Minibinder design against a Digenea CS domain-containing protein

The target is a CS domain-containing protein from Digenea.

Target sequence: MASAGDAQIPNYGVDEMLKGKLRVIIAIKQLKTSTSFSVSRLIPQLKTTASNGEITFEPSDRGFFFEFVGKDDLKGKHYRMKVDGLPGLLDVRKCQCKLEDDAVHLILQKKNPSVSWLKEIGDNLPLVN

Starting binder sequence: EDRYLFRLNAQGNSIRVEARREDGRLRVLRVTARNEAARELFRELGLEPDNEIEFDDVLRRVL

Modelled complex:
Amino acid sequence: MASAGDAQIPNYGVDEMLKGKLRVIIAIKQLKTSTSFSVSRLIPQLKTTASNGEITFEPSDRGFFFEFVGKDDLKGKHYRMKVDGLPGLLDVRKCQCKLEDDAVHLILQKKNPSVSWLKEIGDNLPLVN
Amino acid sequence: EDRYLFRLNAQGNSIRVEARREDGRLRVLRVTARNEAARELFRELGLEPDNEIEFDDVLRRVL
């Protein structure tokens, strides 16, 4: 039974195509990105942010928290994933959240890059409340 | 050796896909789904044995 107004679990995919990493691709259809140019400490940089929503990504030792709260044309969309109990430890400082059109890519750096996690993660990520 | 495993979860349905990389493309070897509804959902996306898929295209378009 789904509660009205509660955050929804998004559609997602999981793979290990990137060496030493677990990639979680979260579908957010109509996600729009905005790339800006800035000079910080005399270094030119390109920054990409979501223009029609707010993204929170907080990796932890054995999991992560992800949340998307839609704005503008995605107002009312609210996705949330809290994962705990991954098969091994993440190198939290090296985890990344990359924005693409229609999707968010969570790049989870394993501390032990030679170990495959996909065989131990069953059908779904270990979602928790 | 050249096998790639990935999981897809959509609308509460999940499948596991095994594929082999061939010339920059992925050829589906096996799809495992827990029920017929899950299999039908992903079949429309071309995830059937012997189909060739573009990895980024599948993940971007399906999800």

No experiment stands behind the structures or binding outcomes here; all are predictions.

The first candidate is A10K, in the binder's first strand, where A10 rests against target N11. Relative to the starting design, predicted affinity is raised. K10 still lies against N11, while binder L63 gains a backbone hydrogen bond to N11 and leaves target A27. The benefit may come from this reseating of the binder's tail. The candidate becomes the template, the best design so far and the base for further mutations.

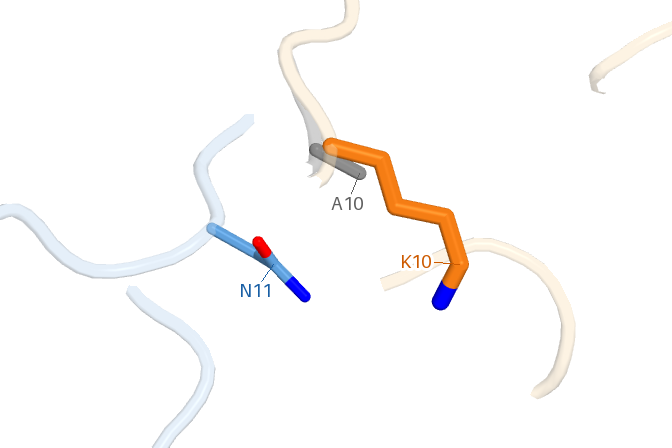
Binder mutation A10K beside target N11, with the old side chain in gray, the new one in orange and the target in blue. Throughout, dashed lines are the polar contacts of just the one model drawn; only those that persist from model to model count as bonds in the text.

R60Q changes a residue in the binder's second helix that has a backbone hydrogen bond to target K29. Per the model, binding moves downward from the template. Q60 keeps that bond, but binder R7 loses one to the backbone of target I121. Losing a positive charge near the target's acidic D101 and D102 is a plausible cause. The template keeps R60.

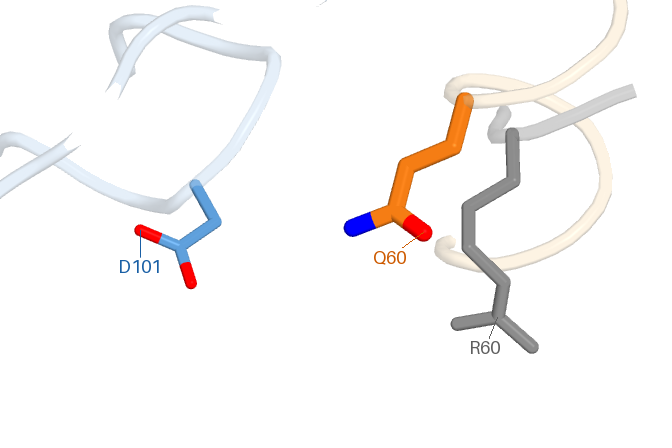
Binder mutation R60Q with target D101.

L8V+K10A alters two first-strand residues: L8 grazes target Y12 and G13, and K10 lies against target N11. When it comes to this pair, predicted binding gets worse, and the template stays. The binder cannot be placed reliably, so there are no new contacts to read. Undoing the helpful A10K probably contributes, leaving the effect of L8V unclear.

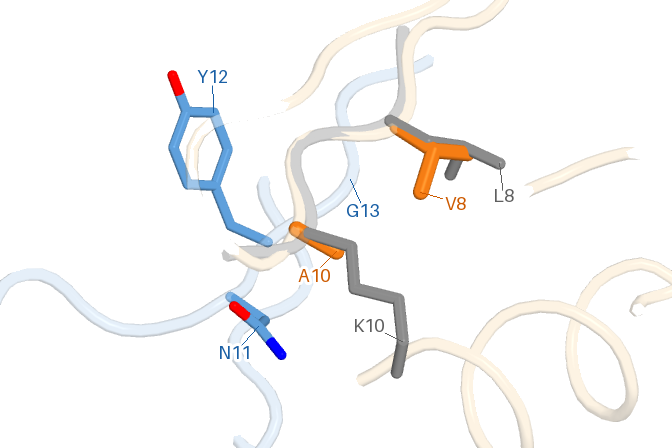
Binder mutations L8V+K10A with target N11, Y12 and G13.

Y4R+K10A combines the same reversion beside target N11 with a change to first-strand Y4, which leans on target M17. As modelled, this is a large loss for binding, and neither mutation is kept. No dependable binding position emerges. Arginine is probably a poorer partner for methionine than an aromatic ring, although its share of the loss is not isolated.

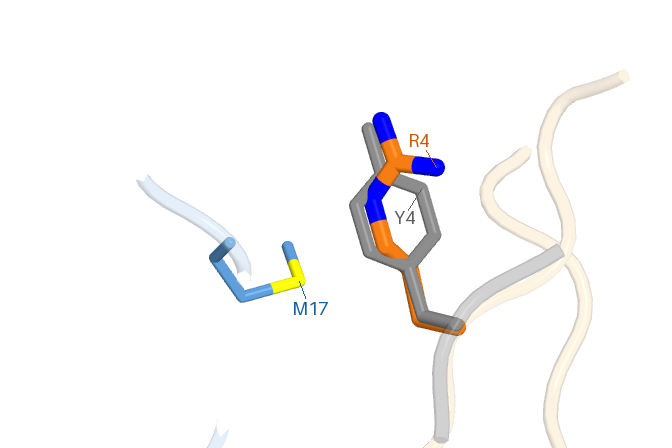
Binder mutation Y4R with target M17.

F6H+S14Y replaces F6, which sits against target D15, and second-strand S14, which brushes target D123 and N124. The model says the pair greatly weakens the interface, so the template is unchanged. The binder's placement is uncertain. Histidine offers less hydrophobic surface than phenylalanine, and tyrosine may crowd the target loop; either could be responsible.

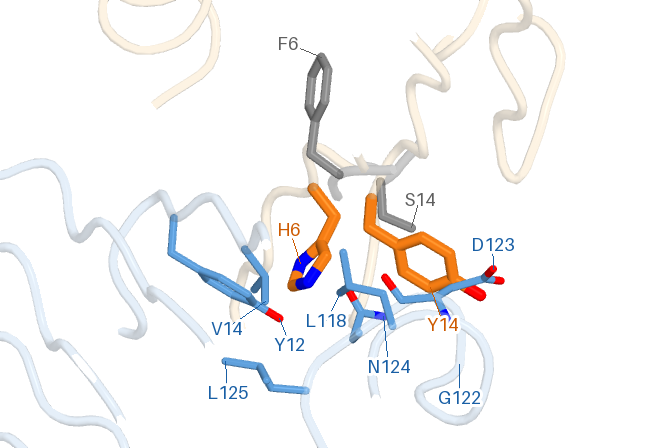
Binder mutations F6H+S14Y, laid onto the earlier design's pose, with target residues including Y12, V14, D123 and N124.

In Q11G+I15V, the original Q11 is a loop residue with a backbone hydrogen bond to target N11, while second-strand I15 has no lasting contact with the target. Seemingly, this candidate's computed affinity is higher than the template's. G11 preserves the bond, while binder L5 loses contact with target L118 and binder R7 loses its bond to target I121. These contacts do not explain the gain, though glycine may ease the turn between the strands. Both mutations join the template.

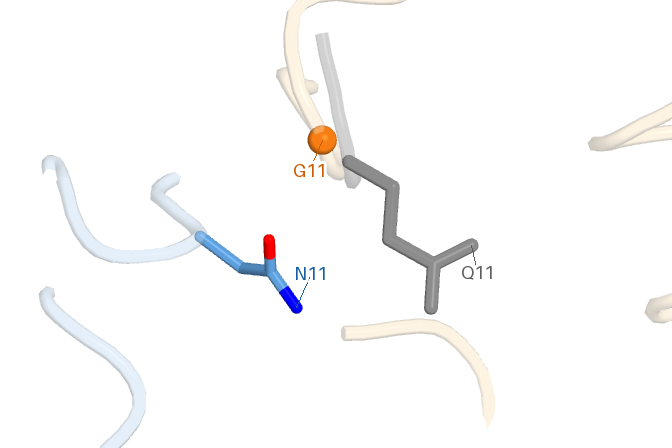
Binder mutation Q11G with target N11.

Consider R60Y+L63R. In the template, R60 has its backbone bond to target K29, and the terminal L63 hydrogen-bonds to target N11 and nestles against N11 and Y12. Predicted affinity is sharply lowered, and the pair is dropped. The binder shifts, leaving Y60 only skimming target A103 and R63 only skimming target N11. Together the mutations appear to unfasten the binder's C-terminal end.

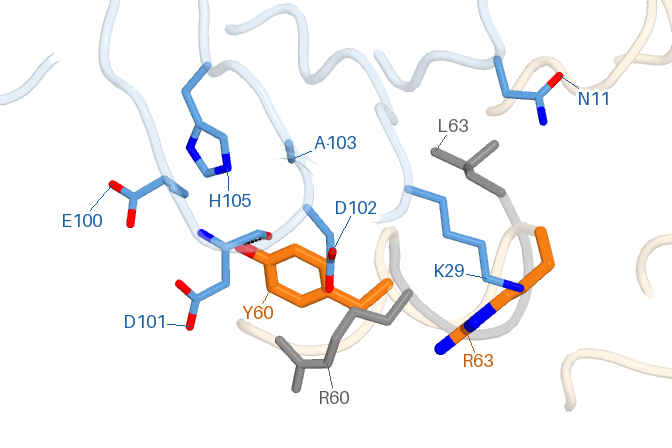
Binder mutations R60Y+L63R with target residues including N11, K29, D102 and A103.

R21V+R60F removes two arginines: second-strand R21, which has no stable target partner, and R60, bonded to target K29. Per the model, binding moves far downward, and both arginines stay in the template. V21 reaches target M17, and F60 meets target A27, D102 and A103, but the binder is displaced. Its R7 and N9 lose their backbone pairing with target V14 and Y12, and its L5 pairs with V14 instead. The new hydrophobic contacts apparently cannot compensate for a strand that has slipped out of register.

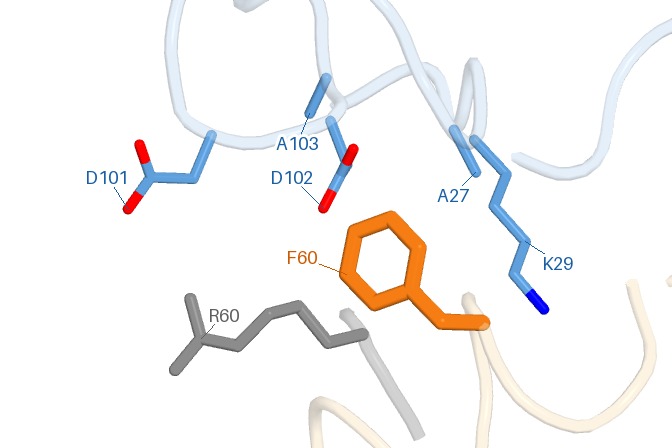
Binder mutation R60F with target A27, K29, D101, D102 and A103.

R7G+R16L also removes two arginines. First-strand R7 pairs backbone to backbone with target V14, touches target L118 and hydrogen-bonds to its backbone; second-strand R16 forms a salt bridge with target D123. Here predicted binding gets better, and both mutations are carried forward. G7 retains the V14 pairing, and L16 settles on target G122. Binder L5 regains target L118, and binder S14 gains a hydrogen bond to D123, although binder R34 stops packing against that residue. Smaller side chains may let this stretch of the target fit more closely, but the credit cannot be divided between them.

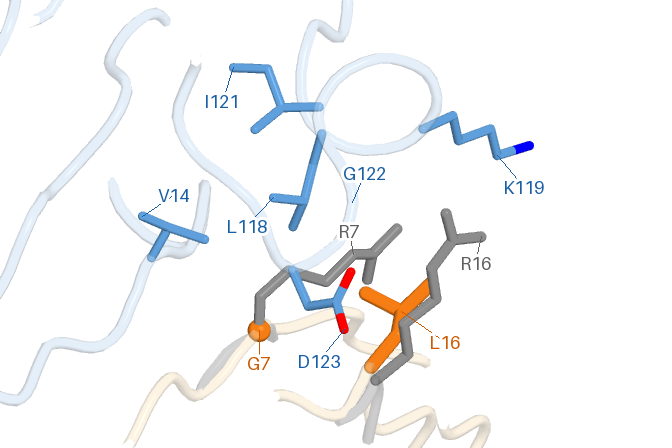
Binder mutations R7G+R16L with target residues including V14, L118, G122 and D123.

N9P+L16R replaces first-strand N9, which lies against target Y12 and pairs with its backbone, and reverts L16, which touches target G122. By the prediction, this is a heavy loss for binding, and the candidate is set aside. The model finds no convincing arrangement of the complex. Proline lacks a backbone amide hydrogen and fits strands poorly, so broken pairing is a likely cause, though the restored arginine may contribute.

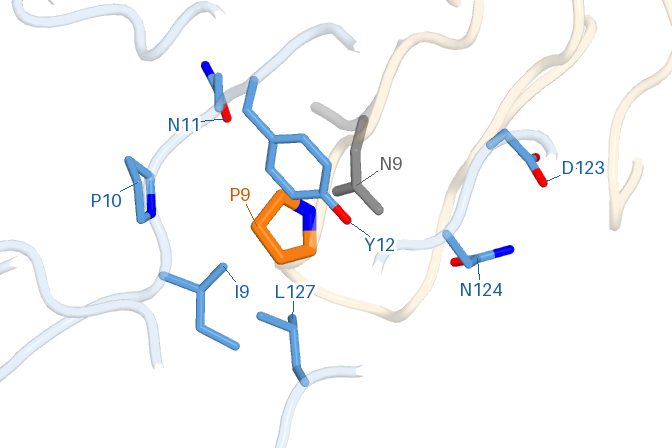
Binder mutation N9P, laid onto the earlier design's pose, with target residues including N11, Y12 and N124.

R34F+L59F changes loop residue R34, salt-bridged to target D123, and second-helix L59, which rests on target I25. The model says the pair weakens the interface, and it is not adopted. F34 makes only glancing contact with target N124, while F59 keeps I25 and adds target G13. The lost salt bridge may outweigh the added packing, or the ring may be too bulky at binder position 59.

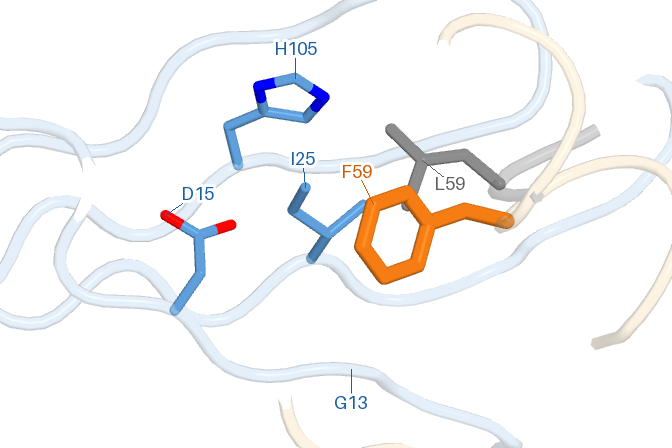
Binder mutation L59F with target G13, D15, I25 and H105.

R34D+L59K puts different residues at the same two sites, where the template contacts target D123 and I25. This candidate's modelled affinity appears lower, so the template holds. D34 brings a negative charge close to D123. K59 still touches I25 and forms a salt bridge with target D15, but it also approaches the positive target R23. Repulsion at either site could outweigh the new bridge.

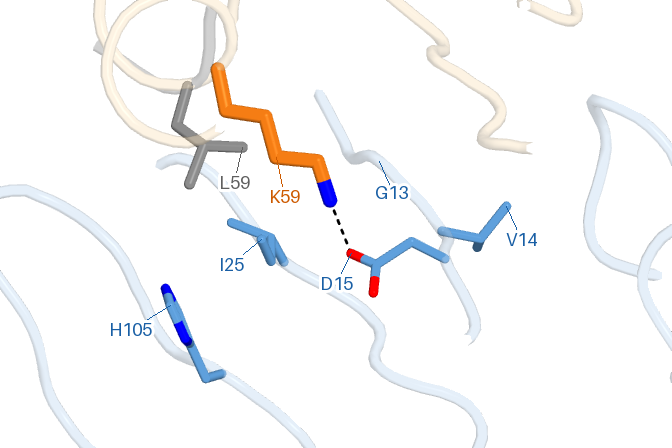
Binder mutation L59K with target G13, V14, D15, I25 and H105.

Consider F6L+R60Q, where F6 lies against target D15 and R60 bonds to target K29. Relative to the template, expected affinity is greatly lowered, and neither mutation is retained. The binder docks differently, with L6 just brushing target Y12 and G13, and Q60 faintly touching target A27, K29 and D102. R60Q alone costs less on an earlier template, which suggests that the F6 ring also helps position the binder.

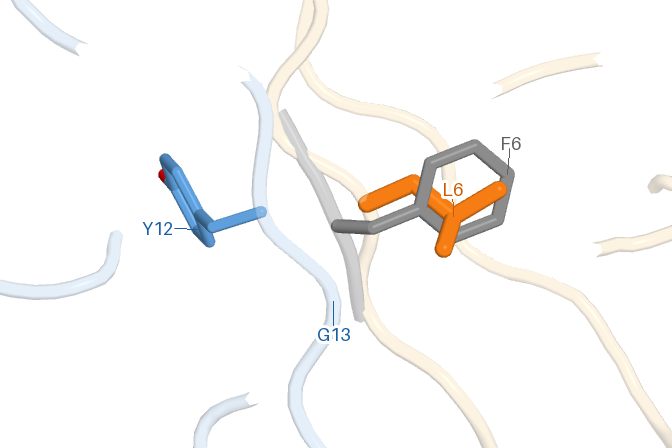
Binder mutation F6L with target Y12 and G13, the old binder laid onto the new pose.

L59I swaps the leucine resting on target I25 for its isomer. Per the model, binding moves upward, and I59 enters the template. It packs against the same I25, so the contacts alone do not account for the gain. Isoleucine branches closer to the backbone and may fit this hydrophobic spot more snugly, without the bulk of phenylalanine or the charge of lysine.

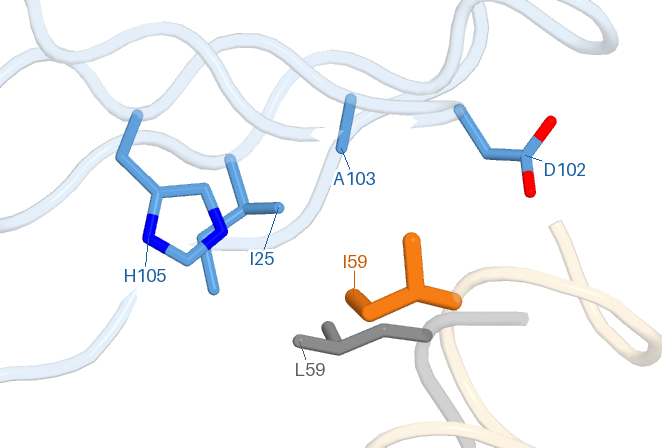
Binder mutation L59I with target I25, D102, A103 and H105.

R60L+L63A changes R60, which in this template has a salt bridge with target D102 as well as its bond to K29, and L63, which contacts target N11 and Y12. With this pair, predicted binding gets worse, and the template stands. L60 touches D102 but cannot pair with its charge, and A63 moves to target A27 and K29. Binder V62 takes over the backbone bond to N11, while binder N9 loses a hydrogen bond to Y12. The missing salt bridge and the smaller terminal side chain are both plausible causes.

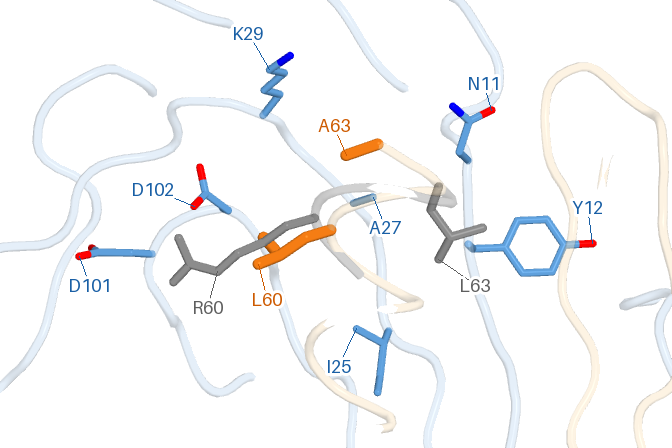
Binder mutations R60L+L63A with target residues including N11, Y12, A27, K29 and D102.

G7H adds a side chain where glycine contributes only backbone pairing with target V14. Compared with the template, predicted affinity seems lower, and G7 stays. H7 keeps the pairing, packs against target L118 and G122, and hydrogen-bonds to both backbones, while binder R34 regains packing with target D123. However, binder S14 and L16 lose their packing with D123 and G122, respectively, and binder N9 loses a hydrogen bond to target Y12. Histidine appears to win its contacts at its neighbors' expense.

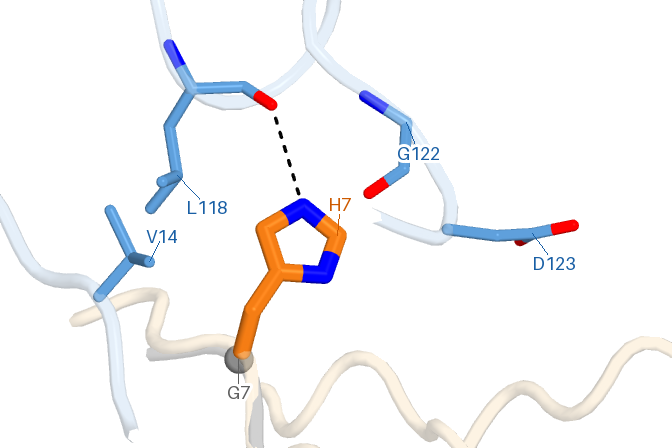
Binder mutation G7H with target V14, L118, G122 and D123.

The best design overall carries R7G+A10K+Q11G+I15V+R16L+L59I. It is predicted to bind far better than the starting design, and its interface is modelled with confidence.

Final binder sequence: EDRYLFGLNKGGNSVLVEARREDGRLRVLRVTARNEAARELFRELGLEPDNEIEFDDVIRRVL

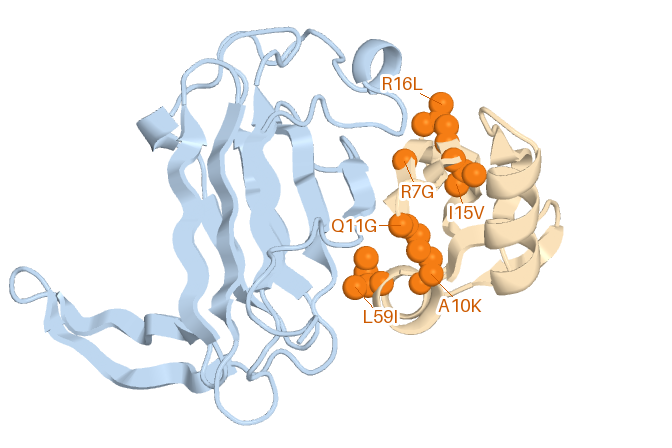
The final complex, with the target in pale blue, the binder in pale orange and the side chains that differ from the start as orange spheres.

Against this target, the predictions favor a binder whose first strand pairs with target V14 and Y12 through the backbone of positions 7 and 9. Around that pairing, they favor aromatic Y4 and F6 against target M17 and D15, hydrophobic L5 against target L118, and K10 and G11 beside target N11. Facing the target loop from G122 to N124, the preferred binder combination is glycine at 7, a small polar S14, an aliphatic L16 and a positive R34 for target D123. At the binder's C-terminal end, the favored design has F55 against target M17 and I25, isoleucine at 59 on I25, arginine at 60 for target D102, and leucine at 63 against target N11 and Y12.

The predictions disfavor histidine at binder position 7 and loss of the arginine at 60. On the weaker evidence of paired mutations, they also discourage proline in the pairing strand, replacing Y4, F6 or L63, bulk at 14, loss of the positive charge at 34, and an aromatic or positive residue at 59. Extra contacts are not favored when they disturb the strand register or displace neighboring interactions.